Substitutions in an antibody Fv directed at Gem-associated protein 7

The target is Gem-associated protein 7 from the Mucorineae fungi, and the sequence used may represent a single domain of it. The binding site consists mainly of β-strands, together with a short loop that presents a proline and a leucine. All structures and binding outcomes described here are computed, and none comes from an experiment.

Target sequence: MNAAERQLRERYLDLWLQATQDKPHMTFYMHGHTQVKGVFCSTDSENNRFRVDQLASPLGLYERVTLRGTDIDRIEYSLKKE

Starting Fv: VH: QVQLTESGPGLVAPSQSLSITCTVSGFSLTSYNIHWVRQPPGKGLEWLVVIFAPGVKVYNSALKSRLSISKDNSKSQVFLKMNSLQTDDTAMYYCARSSTMDYWGQGTTLTVSS VL: DIELTQSPATLSVTPGDSVSLSCRASQSISNYLHWYQQKSHESPRLLIKYASTLESGIPSRFSGSGSGTDFTLSINSVETEDFGMYFCQQVNSFPITFGGGTKLEIK

Folding the sequences together gives this model.
Amino acid sequence: MNAAERQLRERYLDLWLQATQDKPHMTFYMHGHTQVKGVFCSTDSENNRFRVDQLASPLGLYERVTLRGTDIDRIEYSLKKE
Amino acid sequence: QVQLTESGPGLVAPSQSLSITCTVSGFSLTSYNIHWVRQPPGKGLEWLVVIFAPGVKVYNSALKSRLSISKDNSKSQVFLKMNSLQTDDTAMYYCARSSTMDYWGQGTTLTVSS
Amino acid sequence: DIELTQSPATLSVTPGDSVSLSCRASQSISNYLHWYQQKSHESPRLLIKYASTLESGIPSRFSGSGSGTDFTLSINSVETEDFGMYFCQQVNSFPITFGGGTKLEIK
Repeated sequence: MNAAERQLRERYLDLWLQATQDKPHMTFYMHGHTQVKGVFCSTDSENNRFRVDQLASPLGLYERVTLRGTDIDRIEYSLKKE
Repeated sequence: QVQLTESGPGLVAPSQSLSITCTVSGFSLTSYNIHWVRQPPGKGLEWLVVIFAPGVKVYNSALKSRLSISKDNSKSQVFLKMNSLQTDDTAMYYCARSSTMDYWGQGTTLTVSS
Repeated sequence: DIELTQSPATLSVTPGDSVSLSCRASQSISNYLHWYQQKSHESPRLLIKYASTLESGIPSRFSGSGSGTDFTLSINSVETEDFGMYFCQQVNSFPITFGGGTKLEIK
């Protein structure tokens, strides 16, 4: 891994460490074009799993959910706005 | 029997704020989600916001900067506020229960006019 | 936002005719689509949930079909009380969106 790749990886990890502390509201754009919203709690180092509280979909609210990373197309959130 | 009833000011001047109330009976706000939906005269339906039973809120992002929702479970009331009203906010405003919106109120008319 | 396109905009029929109303989604919404009827000066009334499940109390002449992007509401032998507006609604993604409606009117 070259220096540019290492630096990008380190910034990426810092992003998720900050999010884990902040517990921000996130919008998850899932495969199949489903949009759901919830409170991000944690993810693993390879983003294979995302722990999300109060996951809101038009169908209902789920208190605690683990989302598979491979089911997510895109994530949106704003820090410090929740 | 399940019932939802909207009440609001009727006529409001541009740039002012809307406050409308959905009063429910026959079920608890701690068990059911409430949506707000509006319908301009002679037009289709626009979803505004949901408040879930535990209090989690999701707004239509197109209107999020102007909308606020809250509720008082003990009074069986849900409150919708909308700021910076313009004439194109003129509509019938409905509250509806659950994700299937199986019960709707009769609606309350808002006219935004000078 | 998921756009729902209903067609036709207006459908003129004689009581006793059978009709189909179309709702097309801009992207797949699986079966997360509901159908509503709205008569003049009334609130919407839920007819069909999850594309094909008839709501309790709704006459069996109403049925729904489709999945993905193409959905159909069918009324077998239209009755005089069926005239009014029909809306589809997707509940796949926020924001929840409605189609523009089909007006069913007497010919």

Residues are numbered sequentially along each chain, not by an antibody convention. In the starting design, CDR-H2 lies against the target, with heavy-chain Phe52, Pro54 and Val56 around target Leu61 and heavy-chain Val58 on target Lys37. Heavy-chain Ser99 and light-chain Tyr32 and Val91 meet target Leu59 in the loop. Light-chain Phe94 and Ile96 touch the neighbouring Pro58, while light-chain Asn92 and Ser93 form hydrogen bonds along the target segment from His33 to Gln35. Each mutant is made from and compared with the current lead, initially this design.

1. Heavy-chain S99F is expected to be a weaker binder than the starting design. Ser99 in CDR-H3 rests against target Leu59, and a phenyl ring may be too bulky for that space. The mutant cannot be placed reliably on the target, so its new contacts are unknown, and the substitution is not kept.

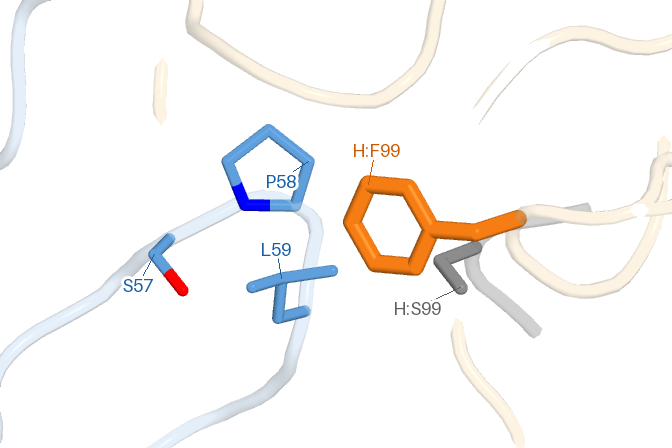
Heavy-chain S99F is shown with the old side chain in gray, the new one in orange, and target Ser57, Pro58 and Leu59 in blue. Only one of the repeated predictions is pictured each time, with dashes for its possible hydrogen bonds; the description keeps to bonds found in a majority of the models.

2. With heavy-chain F52M + light-chain N92H, predicted binding is reduced. In the current lead, Phe52 covers target Ala56, Gly60 and Leu61, and Asn92 hydrogen-bonds to target Thr34 and the His33 backbone. Methionine lacks the flat ring, and histidine may not reproduce the amide's bonding geometry. The mutant's binding mode is uncertain and either change could be responsible; neither is kept.

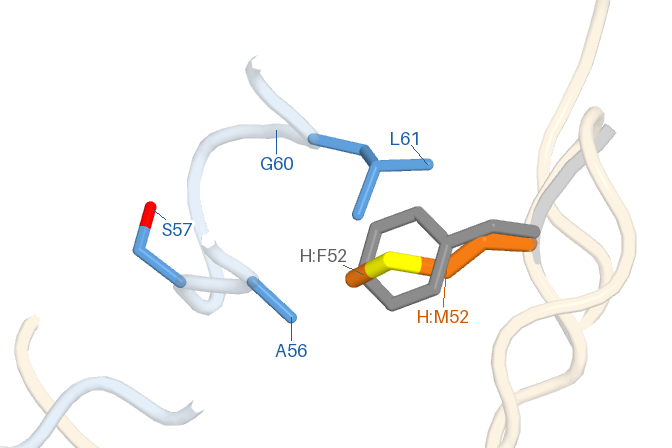
Heavy-chain F52M is overlaid on the earlier pose beside target Ala56, Ser57, Gly60 and Leu61.

3. Heavy-chain S99N + light-chain F94L also reduces predicted binding and is dropped. Phe94 in CDR-L3 spans target Lys37 and Ala56 through Pro58, a surface that leucine would probably cover less fully. Asparagine meanwhile enlarges the binder side chain next to target Leu59. No dependable model of the complex is available to check either explanation.

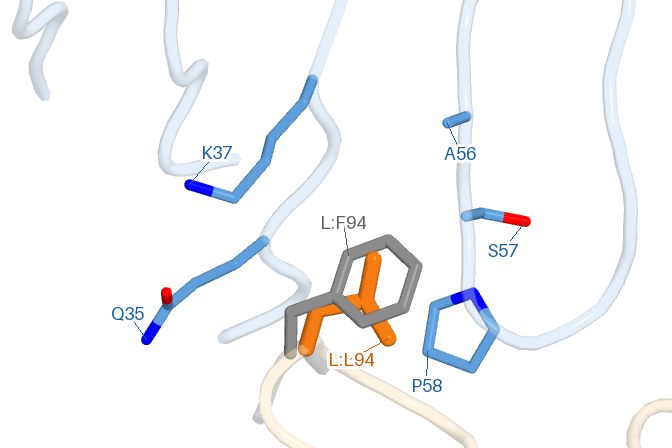
Light-chain F94L is overlaid on the earlier pose near target Gln35, Lys37 and Ala56 through Pro58.

4. The light-chain S28G + F94N mutant is expected to be a weaker binder, leaving the current lead in place. Ser28 in CDR-L1 only grazes target Gly32 and His33, whereas Phe94 makes broad contact. Exchanging that ring for a small polar amide is a plausible cost, although the mutant's placement is unresolved and the glycine could also contribute.

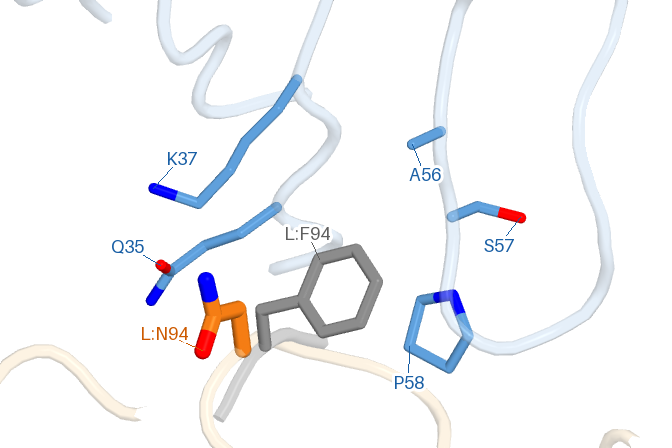
Light-chain F94N is superimposed on the earlier pose with target Gln35, Lys37 and Ala56 through Pro58.

5. For heavy-chain P54M + light-chain S28N, predicted binding is reduced, and the starting design is retained. Pro54 touches target Leu61 and may also hold CDR-H2 in shape, which a flexible methionine would do less well. The mutant has no well-defined pose, and the effect of the asparagine at the rim of the interface cannot be separated out.

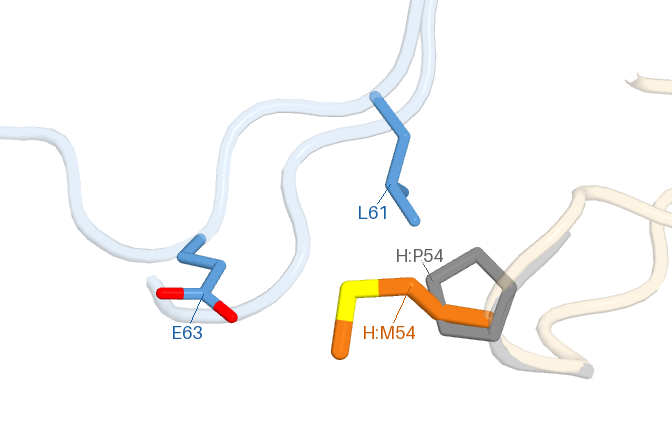
Heavy-chain P54M is overlaid on the earlier pose next to target Leu61 and Glu63.

6. Light-chain Y32H + F94W is expected to be a much stronger binder and becomes the current lead. His32 touches target Leu59, as the tyrosine does. Trp94 gives up target Lys37, keeps Ala56 through Pro58, and extends to Gln35 and Val36. It also hydrogen-bonds to the target Ala56 backbone, and its own backbone bonds to target Gln35, while light-chain Ser93 loses its bond to the target His33 backbone. The indole's larger face and NH donor offer a likely explanation, but the two substitutions are not tested separately.

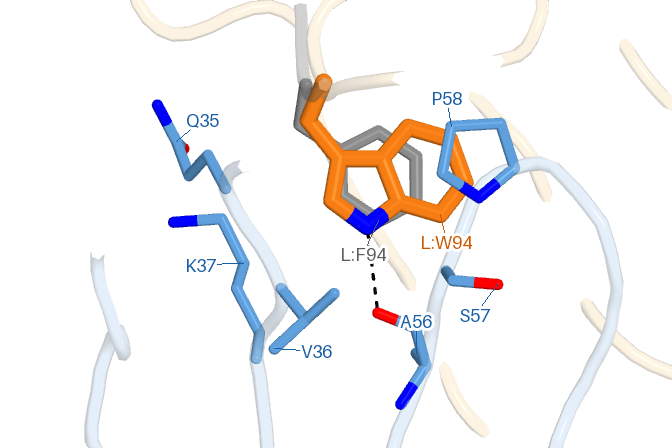
Light-chain F94W is shown against target Gln35 through Lys37 and Ala56 through Pro58.

7. Heavy-chain Y32S + V58F improves predicted binding, and both substitutions are carried forward. Position 32 in CDR-H1 makes no persistent target contact with either side chain. Val58 reaches only target Lys37, whereas Phe58 lies across Gln35, Val36, Lys37 and Ala56, suggesting that the ring helps by bridging the two target segments. An indirect contribution from the serine remains possible. Nearby, heavy-chain Val56 shifts from target Gln54 and Leu61 to Lys37 and Ala56, and heavy-chain Pro54 picks up target Gln54. Light-chain Gln27 loses a hydrogen bond to the target His33 backbone.

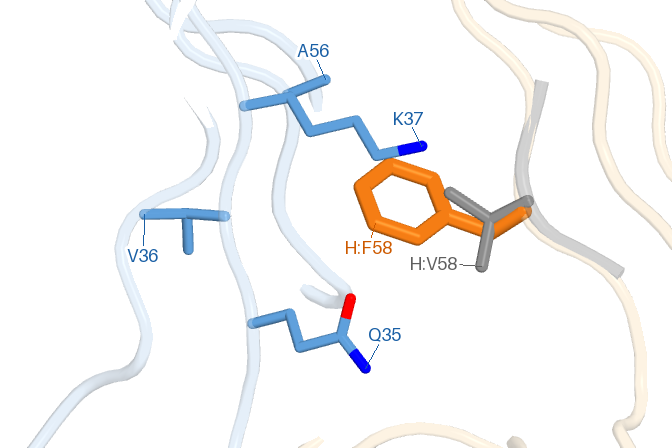
Heavy-chain V58F is shown with target Gln35, Val36, Lys37 and Ala56, with the earlier binder overlaid on the new pose.

8. With heavy-chain V56F alone, predicted binding is improved, making this mutant the current lead. Phe56 preserves the valine's contacts with target Lys37 and Ala56 and adds His25, Gly38 and Gln54. The gain belongs to this substitution and probably reflects wider coverage of the strands, where a glycine and the aliphatic part of a lysine can accommodate a flat ring.

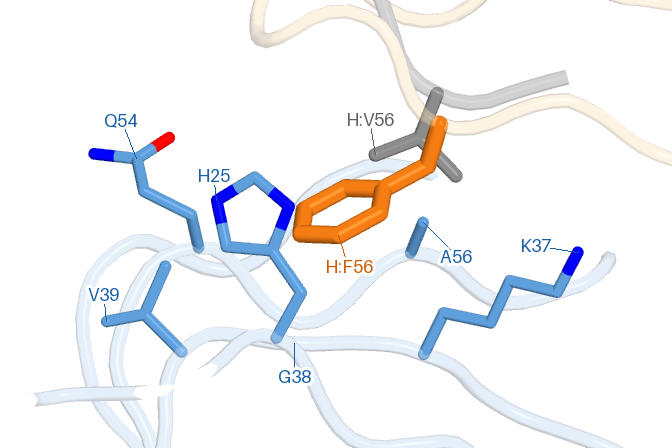
Heavy-chain V56F is shown among target His25, Lys37, Gly38, Val39, Gln54 and Ala56.

9. Heavy-chain F56Y + light-chain S93L is expected to be a weaker binder and is not adopted. Tyr56 retains most of the phenylalanine's packing and gains hydrogen bonds to target His25 and the Val39 backbone, but no longer touches Gln54. Leu93 rests on target Thr34, where serine only brushes Thr34 and Pro58. The new bonds may not repay the cost of removing water from the hydroxyl, or the leucine may be unfavorable; the contacts do not settle which.

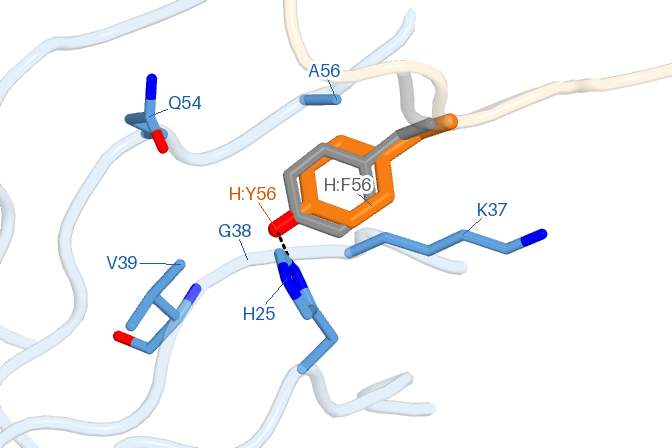
Heavy-chain F56Y appears with target His25, Lys37, Gly38, Val39, Gln54 and Ala56.

10. Heavy-chain S99F + light-chain W94Y reduces predicted binding, so the current lead stands. In that design, Ser99 hydrogen-bonds to the target Leu59 backbone, and Trp94 now bonds to the target Gln35 backbone while touching Gln35, Ser57 and Pro58. Phe99 contacts target Leu59 and Gly60 but cannot make the serine's bond. Tyr94 stays on target Ser57 and Pro58 and bonds to the Ser57 backbone, losing Gln35 altogether. Both losses may matter, and S99F is already unfavorable by itself in the starting design.

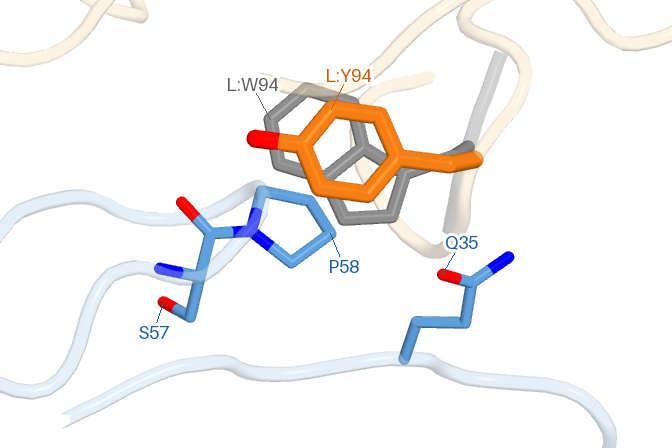
Light-chain W94Y is shown beside target Gln35, Ser57 and Pro58.

11. With heavy-chain F58V + light-chain H32N, predicted binding is greatly reduced, and the pair is discarded. The return to valine shrinks the footprint of position 58 to target Lys37, while Asn32 maintains contact with target Leu59. Heavy-chain Phe56 also loses target Gly38, and the backbone of heavy-chain Lys57 loses its hydrogen bond to target Lys37, although light-chain Ser93 gains contact with target Thr34. This pattern suggests that Phe58 helps seat the adjoining part of CDR-H2, without excluding a cost from the asparagine.

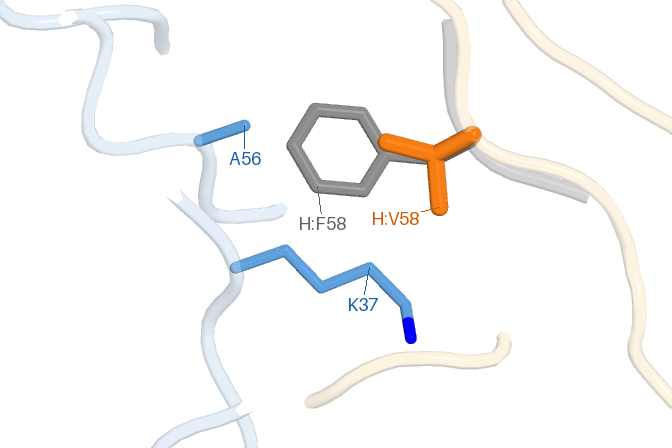
Heavy-chain F58V is shown near target Lys37 and Ala56, with the earlier binder overlaid on the new pose.

12. Heavy-chain F58L + light-chain S93T is expected to be a far weaker binder and is set aside. Leucine is hydrophobic, but its branched shape may be a poor replacement for a ring spanning target Gln35 through Lys37 and Ala56. Ser93 makes only marginal contact, though threonine there could still have an effect. The mutant's pose is too uncertain to assign new contacts.

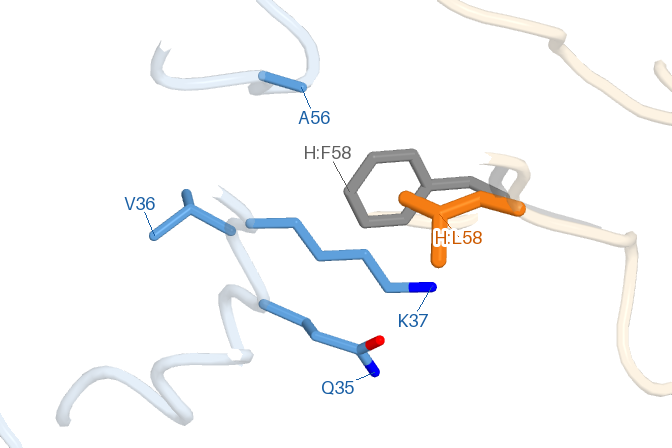
Heavy-chain F58L is superimposed on the earlier pose with target Gln35, Val36, Lys37 and Ala56.

13. For heavy-chain F52Y + light-chain V91L, predicted binding is reduced, and neither substitution is kept. Tyr52 retains target Ala56, Gly60 and Leu61 and adds a hydrogen bond to the Ser57 backbone. Leu91 sits against target Pro58 and Leu59, which valine scarcely reaches in the current lead. These apparent gains do not explain the result, though hydroxyl burial or crowding of the loop might.

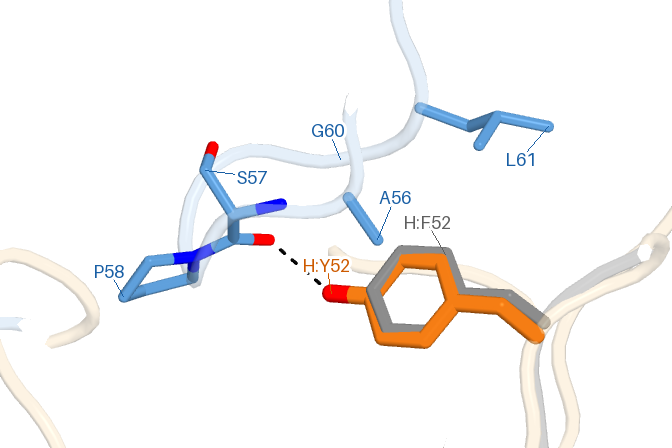
Heavy-chain F52Y is shown with target Ala56, Ser57, Pro58, Gly60 and Leu61.

14. Heavy-chain F58Y on its own sharply reduces predicted binding, so phenylalanine is retained. Tyr58 hydrogen-bonds to the backbones of target Gln35, Lys37 and Ala56 and still packs against those residues. However, it loses target Val36, and heavy-chain Phe56 loses target Gln54. Since the only chemical difference is a hydroxyl, the position appears to need a nonpolar ring tip, perhaps because the hydroxyl is costly to bury or displaces the ring.

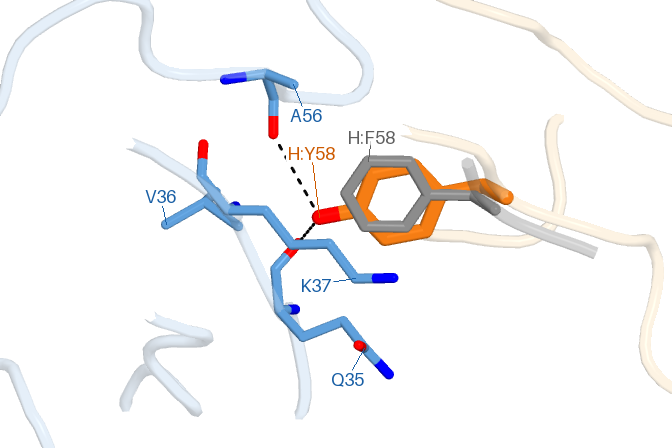
Heavy-chain F58Y appears against target Gln35, Val36, Lys37 and Ala56.

15. Heavy-chain P54G is expected to be a weaker binder and is not carried forward. Proline touches target Gln54 and Leu61, whereas glycine makes no lasting contact, and heavy-chain Phe56 also parts from target Gln54. Lost packing and a more flexible CDR-H2 are both plausible causes, consistent with the earlier mutant carrying methionine here.

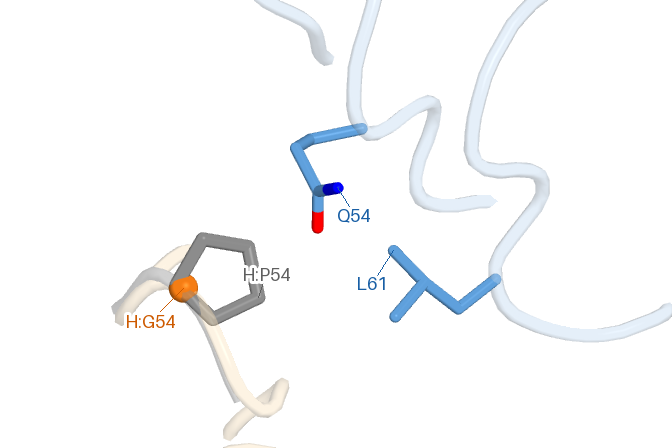
Heavy-chain P54G is shown next to target Gln54 and Leu61.

The best design overall is mutant 8, which carries heavy-chain Y32S + V56F + V58F and light-chain Y32H + F94W. It is expected to be a much stronger binder than the starting Fv, and its interface is modelled with confidence.

Final Fv: VH: QVQLTESGPGLVAPSQSLSITCTVSGFSLTSSNIHWVRQPPGKGLEWLVVIFAPGFKFYNSALKSRLSISKDNSKSQVFLKMNSLQTDDTAMYYCARSSTMDYWGQGTTLTVSS VL: DIELTQSPATLSVTPGDSVSLSCRASQSISNHLHWYQQKSHESPRLLIKYASTLESGIPSRFSGSGSGTDFTLSINSVETEDFGMYFCQQVNSWPITFGGGTKLEIK

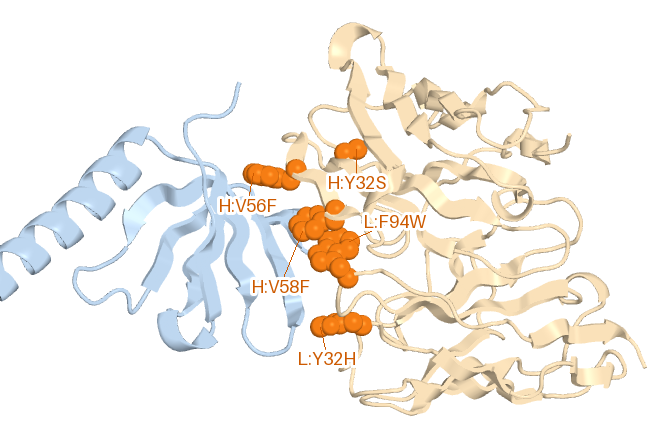
The whole final complex is shown with the target in pale blue, the binder in pale orange, and side chains that differ from the start as orange spheres.

The predictions favor a binder that lays aromatic rings across the target's strands. In the heavy chain, this means Phe58 over target Gln35 through Lys37 and Ala56, Phe56 extending to target His25 and Gly38, and Phe52 against target Gly60 and Leu61. Heavy-chain Pro54 and a backbone hydrogen bond from heavy-chain Lys57 to target Lys37 complete this surface. In the light chain, the favored pair is Trp94, which reaches from target Gln35 to Pro58, and His32 against target Leu59. Heavy-chain position 99 appears best served by a small serine that can bond to the target Leu59 backbone.

The clearest changes to avoid are tyrosine at heavy-chain 58, glycine at heavy-chain 54 and phenylalanine at heavy-chain 99, each tested alone. Evidence from paired substitutions also weighs against aliphatic residues at heavy-chain 58, methionine or tyrosine at heavy-chain 52, tyrosine at heavy-chain 56, and side chains smaller than tryptophan at light-chain 94. Across the CDR-H2 contact surface, the predictions favor close-fitting phenylalanines over tyrosines, even where the hydroxyl adds hydrogen bonds.